# A minibinder against a mycobacterial OB domain

The target was the transport-associated OB type 2 domain-containing protein of an unclassified Mycobacterium.

Target sequence: MVRPEAVTVTADPAGTAAVTSVSFLGAVSRVHIALPDGASVSAQMASSAARAFAPGDPVTVGIEPGGVLVTRP

Starting minibinder, 94 residues: MVITVTVNGNPPFIFEIDDDRPISEKELDNYIDGVEAIADLLAKQVSPSIYFDAKNELKDLLRKVIDNKGSGKFTSKSATKLFNKIVNKYLALS

Folding the sequences together gives this model.
Amino acid sequence: MVRPEAVTVTADPAGTAAVTSVSFLGAVSRVHIALPDGASVSAQMASSAARAFAPGDPVTVGIEPGGVLVTRP
Amino acid sequence: MVITVTVNGNPPFIFEIDDDRPISEKELDNYIDGVEAIADLLAKQVSPSIYFDAKNELKDLLRKVIDNKGSGKFTSKSATKLFNKIVNKYLALS
Repeated sequence: MVRPEAVTVTADPAGTAAVTSVSFLGAVSRVHIALPDGASVSAQMASSAARAFAPGDPVTVGIEPGGVLVTRP
Repeated sequence: MVITVTVNGNPPFIFEIDDDRPISEKELDNYIDGVEAIADLLAKQVSPSIYFDAKNELKDLLRKVIDNKGSGKFTSKSATKLFNKIVNKYLALS
């Protein structure tokens, strides 16, 4: 499972994913995204960054390697 | 409280405001970023000339909702109605 704070979103006119909604939660915001395979993902970010996105925007989604909390083996 | 603001389609902007605790000034600034996102979209769809009027009207409503949070004056439904009434007023100018 990918945590929303580990998901990155970049505006990309050639992107195959799309923004479906933007939520302002108080301390943070979330950008909700439909992937081309029909799956959904949420990216957590500062509200000032979330302002750049609107529903329907084409985007590229990534996963930050250091954004996942792991238990030591 | 959940406020859902739709600009010409899908519910594109959602505000989740916790009724059970005070909202900090930083959180208010973050909700204002959401108001500015809506005004940005309205300006693109209608005209850049309405940006500041739309932003200030939405911002004033947000402040009223937050100032009266927990009093029963606003519900998710009534606040949503009021926000969307403002948005639809500006969309009608196009």

The site comprised a target strand from Thr20 to Phe24, the following loop from Leu25 to Ala27, a helix carrying Ser47, Ser48 and Arg51, and a loop from Phe53 to Pro55. The binder paired its second strand with the target's strand and laid its first helix alongside. All structures and binding effects described here were computed, and none was measured.

## The helical face and the paired strand

The first step introduced Y51L, and the binder was predicted to bind better. Tyr51, in its second helix, had hydrogen-bonded to the target's Arg51. Leucine made no lasting target contact, while binder Pro11 settled against target Thr20, Pro55 and Gly56. The hydrogen bond was evidently dispensable, and the smaller residue may have let the binder reseat. This variant became the template, the design to build on and compare against.

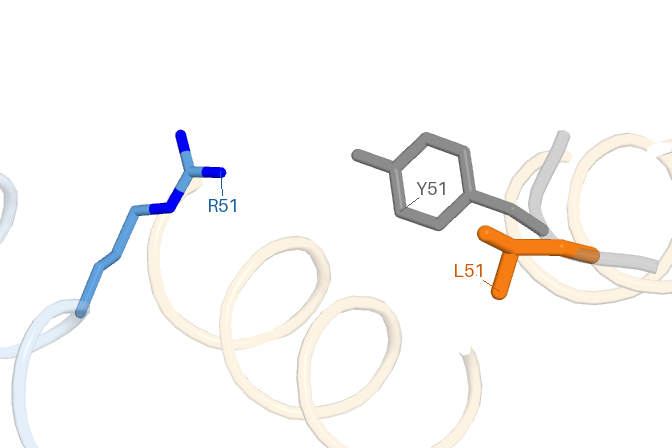
Y51L beside target Arg51, with the old side chain gray, the new one orange and target residues blue. These views use one predicted model apiece and draw its polar contacts as dashes; some don't hold up in repeat predictions, and the text doesn't count them.

When F15Y was introduced, the modelled complex was much weaker. Tyrosine lay against target Phe24, as the binder's strand residue Phe15 had, and binder Phe13 now reached it too. However, binder Pro11 left target Gly56, and binder Asn30 lost its hydrogen bond to the target's Ala27 backbone. The added hydroxyl probably suited this nonpolar pocket poorly.

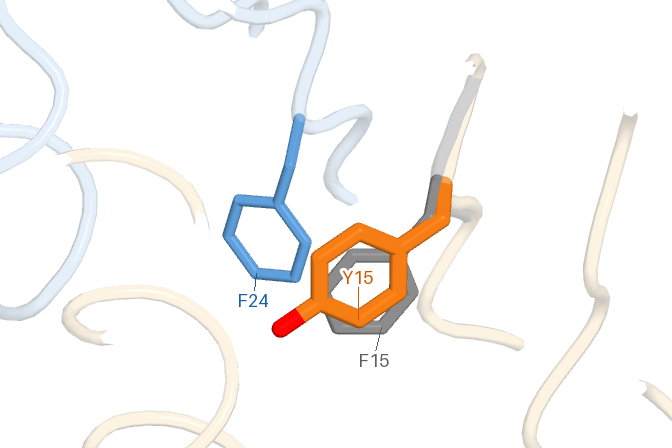
F15Y beside target Phe24.

Judged against the template, E16F diminished predicted binding. The ring kept Glu16's backbone bond to target Phe24 and its contact with Leu25, and also touched Ser23. Elsewhere, binder Phe13 and Leu41 reached target Ala54, but binder Tyr31 lost its bond to the target's Leu25 backbone and binder Lys55 approached the like-charged Arg51. The bulky ring may have shifted the fit unfavorably.

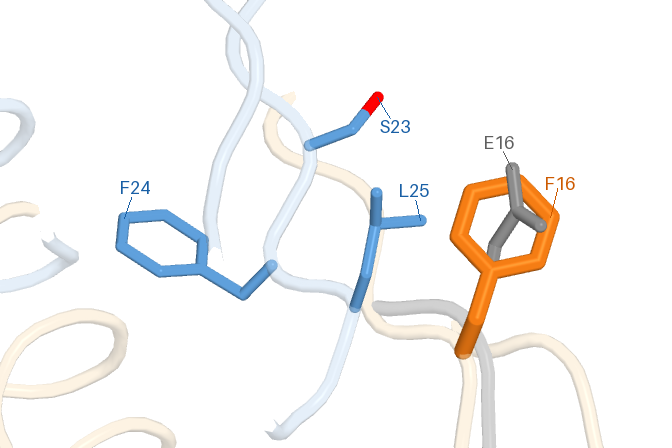
E16F with target Ser23, Phe24 and Leu25.

## Around the target's Gly26 loop

The binder bearing E27R was predicted to engage the target less tightly than the template did. Arginine touched target Gly26 from the first helix, just as glutamate had, but binder Asn30 lost its bond to the target's Ala27 backbone. A long, positive side chain may have disturbed the fit at this loop.

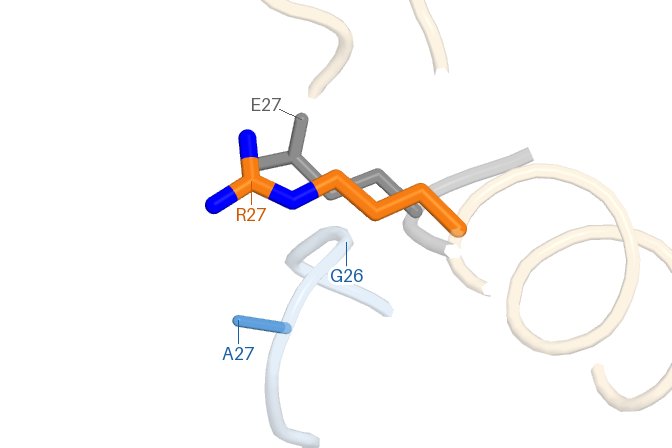
E27R with target Gly26 and Ala27.

Given F15V, the variant was expected to fall far short of the template, and no reliable binding pose emerged. Valine is nonpolar, but presumably too short to replace Phe15's ring against target Phe24. Together with the tyrosine result, this suggested a need for both size and a nonpolar tip.

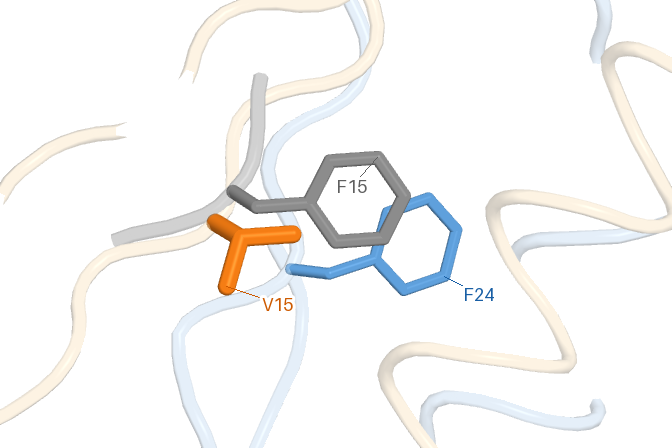
F15V overlaid on the template's pose, beside target Phe24.

With N30S, the binder was predicted to bind worse. Asn30, in the first helix, had hydrogen-bonded to the backbone of target Gly26 and Ala27 and rested against Ser47. Serine held only Gly26, and binder Tyr31 lost its bond to the target's Leu25 backbone. The shorter side chain apparently could not span loop and helix.

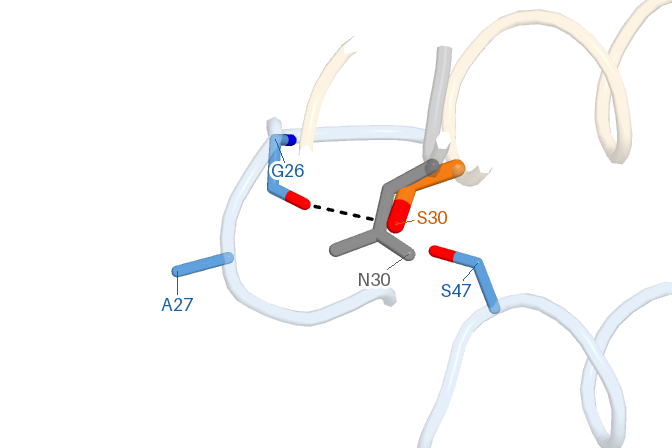
N30S with target Gly26, Ala27 and Ser47.

## The loop before the binder's strand

When P11G was introduced, the modelled complex was tighter. Binder Pro11 had pressed against target Thr20, Pro55 and Gly56, whereas glycine only grazed Thr20 and Pro55. Binder Phe13 gained contact with target Ala54, and binder Asp33 drew away from Arg51. A more flexible loop may have let the neighboring strand sit better. The replacement joined Y51L in the template.

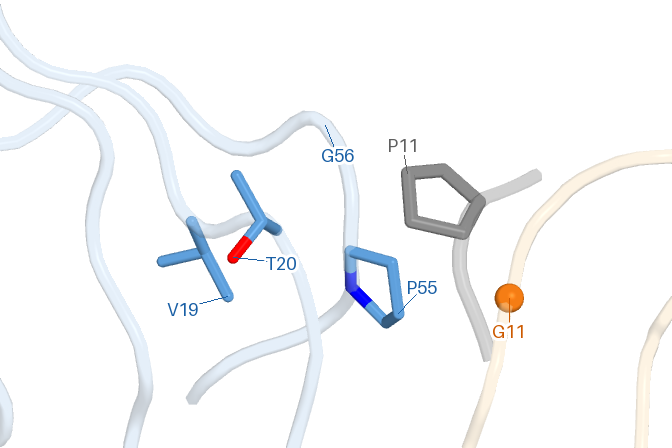
P11G with target Val19, Thr20, Pro55 and Gly56.

Against this new template, G11A reduced predicted binding. Alanine brushed target Thr20 and Pro55 as lightly as glycine had, so contacts did not explain the loss. Since glycine outdid both proline and alanine, the loop may favor a backbone conformation that a side chain hinders.

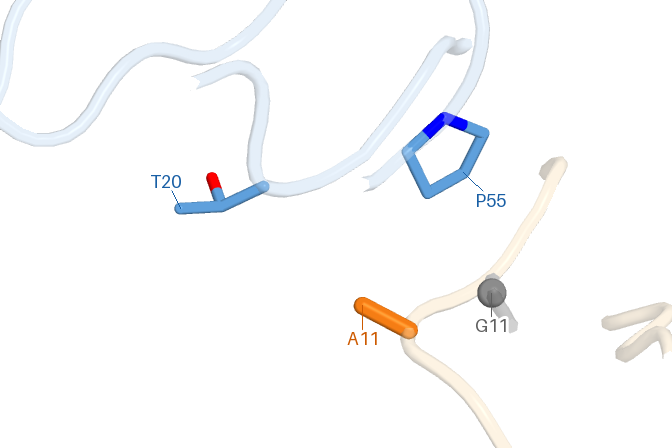
G11A with target Thr20 and Pro55.

## Where the first helix and the strand meet the target

The binder bearing N30S, now in the Gly11 background, was again predicted to engage less tightly than the template. Serine kept the backbone bond to target Gly26 but gave up asparagine's contacts with Ala27 and Ser47, reinforcing the inference that reach mattered.

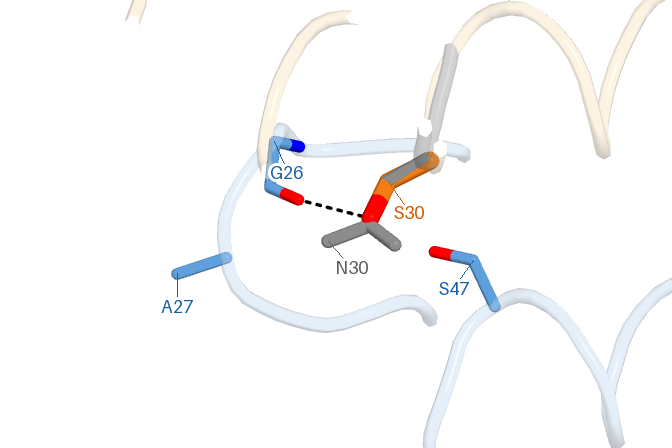
N30S in the Gly11 background, with target Gly26, Ala27 and Ser47.

Given E16I, the variant was expected to roughly equal the template, which stayed unchanged. Isoleucine preserved the backbone bond to target Phe24 and the contact with Leu25, although binder Ala37 slipped off Phe24. Glutamate's charge thus seemed unnecessary, and phenylalanine's earlier penalty was more likely a matter of bulk or shape.

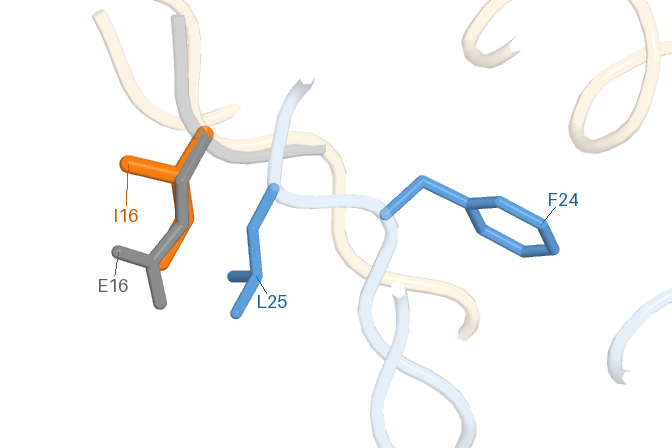
E16I with target Phe24 and Leu25.

With D33L, the binder was predicted to bind better. Asp33, in the first helix, had lain against target Ser47 and Ser48 and hydrogen-bonded to the Ser48 backbone. Leucine covered both serines without that bond. The gain came even though binder Lys55 moved near target Arg51 and binder Ala37 left Phe24. Burying leucine probably cost less than stripping water from a carboxylate. The replacement was carried into the template.

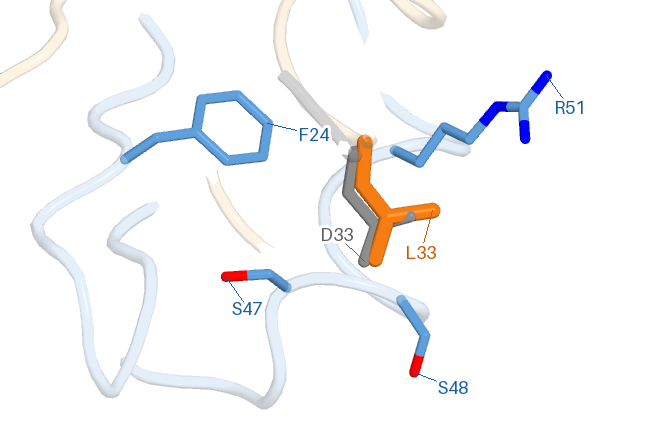
D33L with target Phe24, Ser47, Ser48 and Arg51.

## The binder's two helices

When P48S was introduced, the modelled complex was essentially no different, and the template was retained. Neither proline nor serine at this position in the binder's second helix made persistent contact with the target, consistent with the lack of effect.

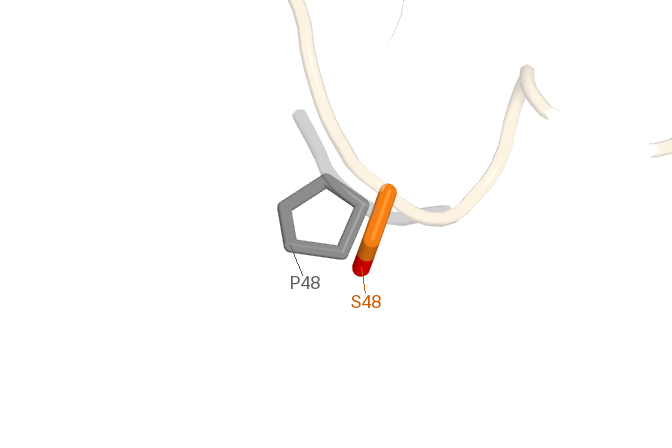
P48S, with no target residue near enough to be drawn.

Judged against the template, E27H made little difference to predicted binding and was not adopted. Histidine kept glutamate's contact with target Gly26 and extended it to Ala27, with no evident benefit. Losing the negative charge was therefore unlikely to explain arginine's earlier penalty by itself.

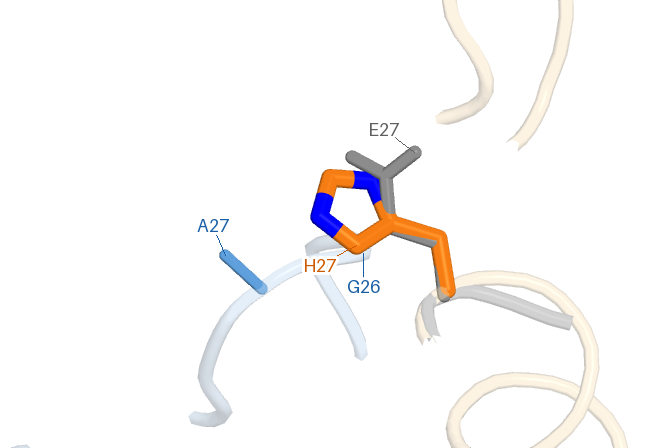
E27H with target Gly26 and Ala27.

The binder bearing G34E was predicted to engage far less tightly than the template, and could not be reliably placed on the target. Gly34, in the first helix, had just skimmed target Phe24. That light contact probably concealed a tight space, where glutamate would force both bulk and charge against the ring.

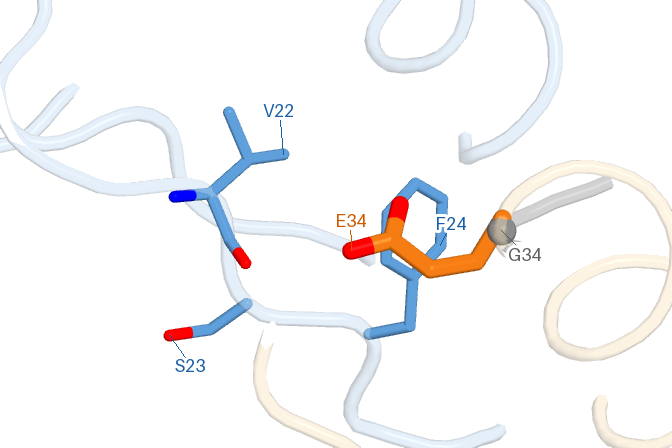
G34E overlaid on the template's pose, with target Val22, Ser23 and Phe24.

## The start of the strand and the rim of the site

Given P12D, the variant was expected to fall far below the template, and it yielded no convincing pose. Binder Pro12, just before the strand, had rested on target Ser21 and made a backbone hydrogen bond with Val22. Aspartate could in principle keep that bond, so proline's rigidity or nonpolar ring was probably what mattered.

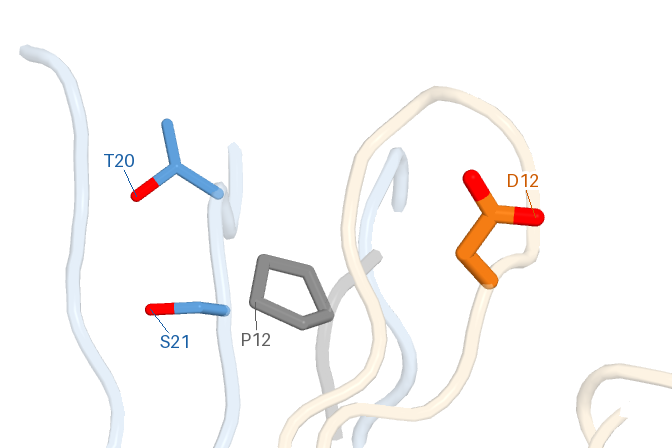
P12D overlaid on the template's pose, with target Thr20 and Ser21.

With F13N, the binder was predicted to bind much worse, again without a dependable pose. Phe13 had reached from the binder's strand onto target Ala54 and Pro55. A small polar amide would be a poor substitute for an aromatic ring on that hydrophobic patch.

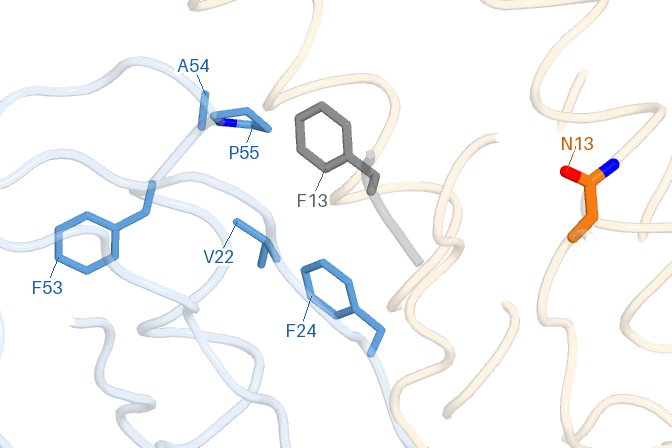
F13N overlaid on the template's pose, with target Val22, Phe24, Phe53, Ala54 and Pro55.

When E27T was introduced, the modelled complex was about as tight as before, and the template stood. Threonine touched target Gly26 as glutamate had, and binder Leu33 picked up a contact with Arg51. Of the residues tried at position 27, only the long, positive arginine had carried a predicted cost.

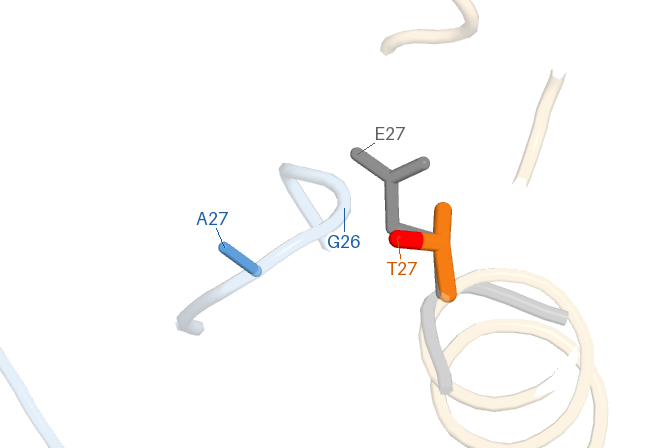
E27T with target Gly26 and Ala27.

## The resulting interface

The best design carried Y51L+P11G+D33L. It was predicted to bind far better than the starting design, with a confidently modelled interface.

Final sequence: MVITVTVNGNGPFIFEIDDDRPISEKELDNYILGVEAIADLLAKQVSPSILFDAKNELKDLLRKVIDNKGSGKFTSKSATKLFNKIVNKYLALS

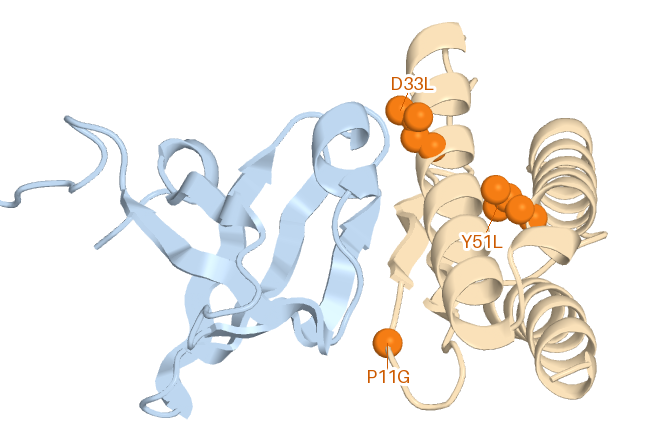
The whole final complex, with the target pale blue, the binder pale orange and side chains that differ from the start as orange spheres.

The predictions favored a binder that pairs with the target's strand, using the backbone of Pro12, Ile14 and Glu16 to bond with target Val22 and Phe24. Around that pairing, they favored proline at binder position 12, a hydrophobic ring at 13 for target Ala54 and Pro55, and phenylalanine at 15 for target Phe24. Glycine did best at 11, presumably for its backbone freedom.

In the binder's helices, the predictions favored asparagine at 30 to reach target Gly26 and Ser47, leucine at 33 over target Ser47 and Ser48, glycine at 34 beside target Phe24, and leucine over tyrosine at 51. Binder Tyr31 covered the target from Phe24 to Gly26, and binder Glu36 and Asp40 formed salt bridges with target Arg51, although none of these three was varied.

Binder positions 16, 27 and 48 allowed some latitude, though phenylalanine at 16 and arginine at 27 were disfavored, as was shortening Asn30 to serine. The changes to avoid most, by these predictions, were polar replacements at 12 and 13, a hydroxyl or a smaller side chain at 15, and a bulky, charged residue at 34.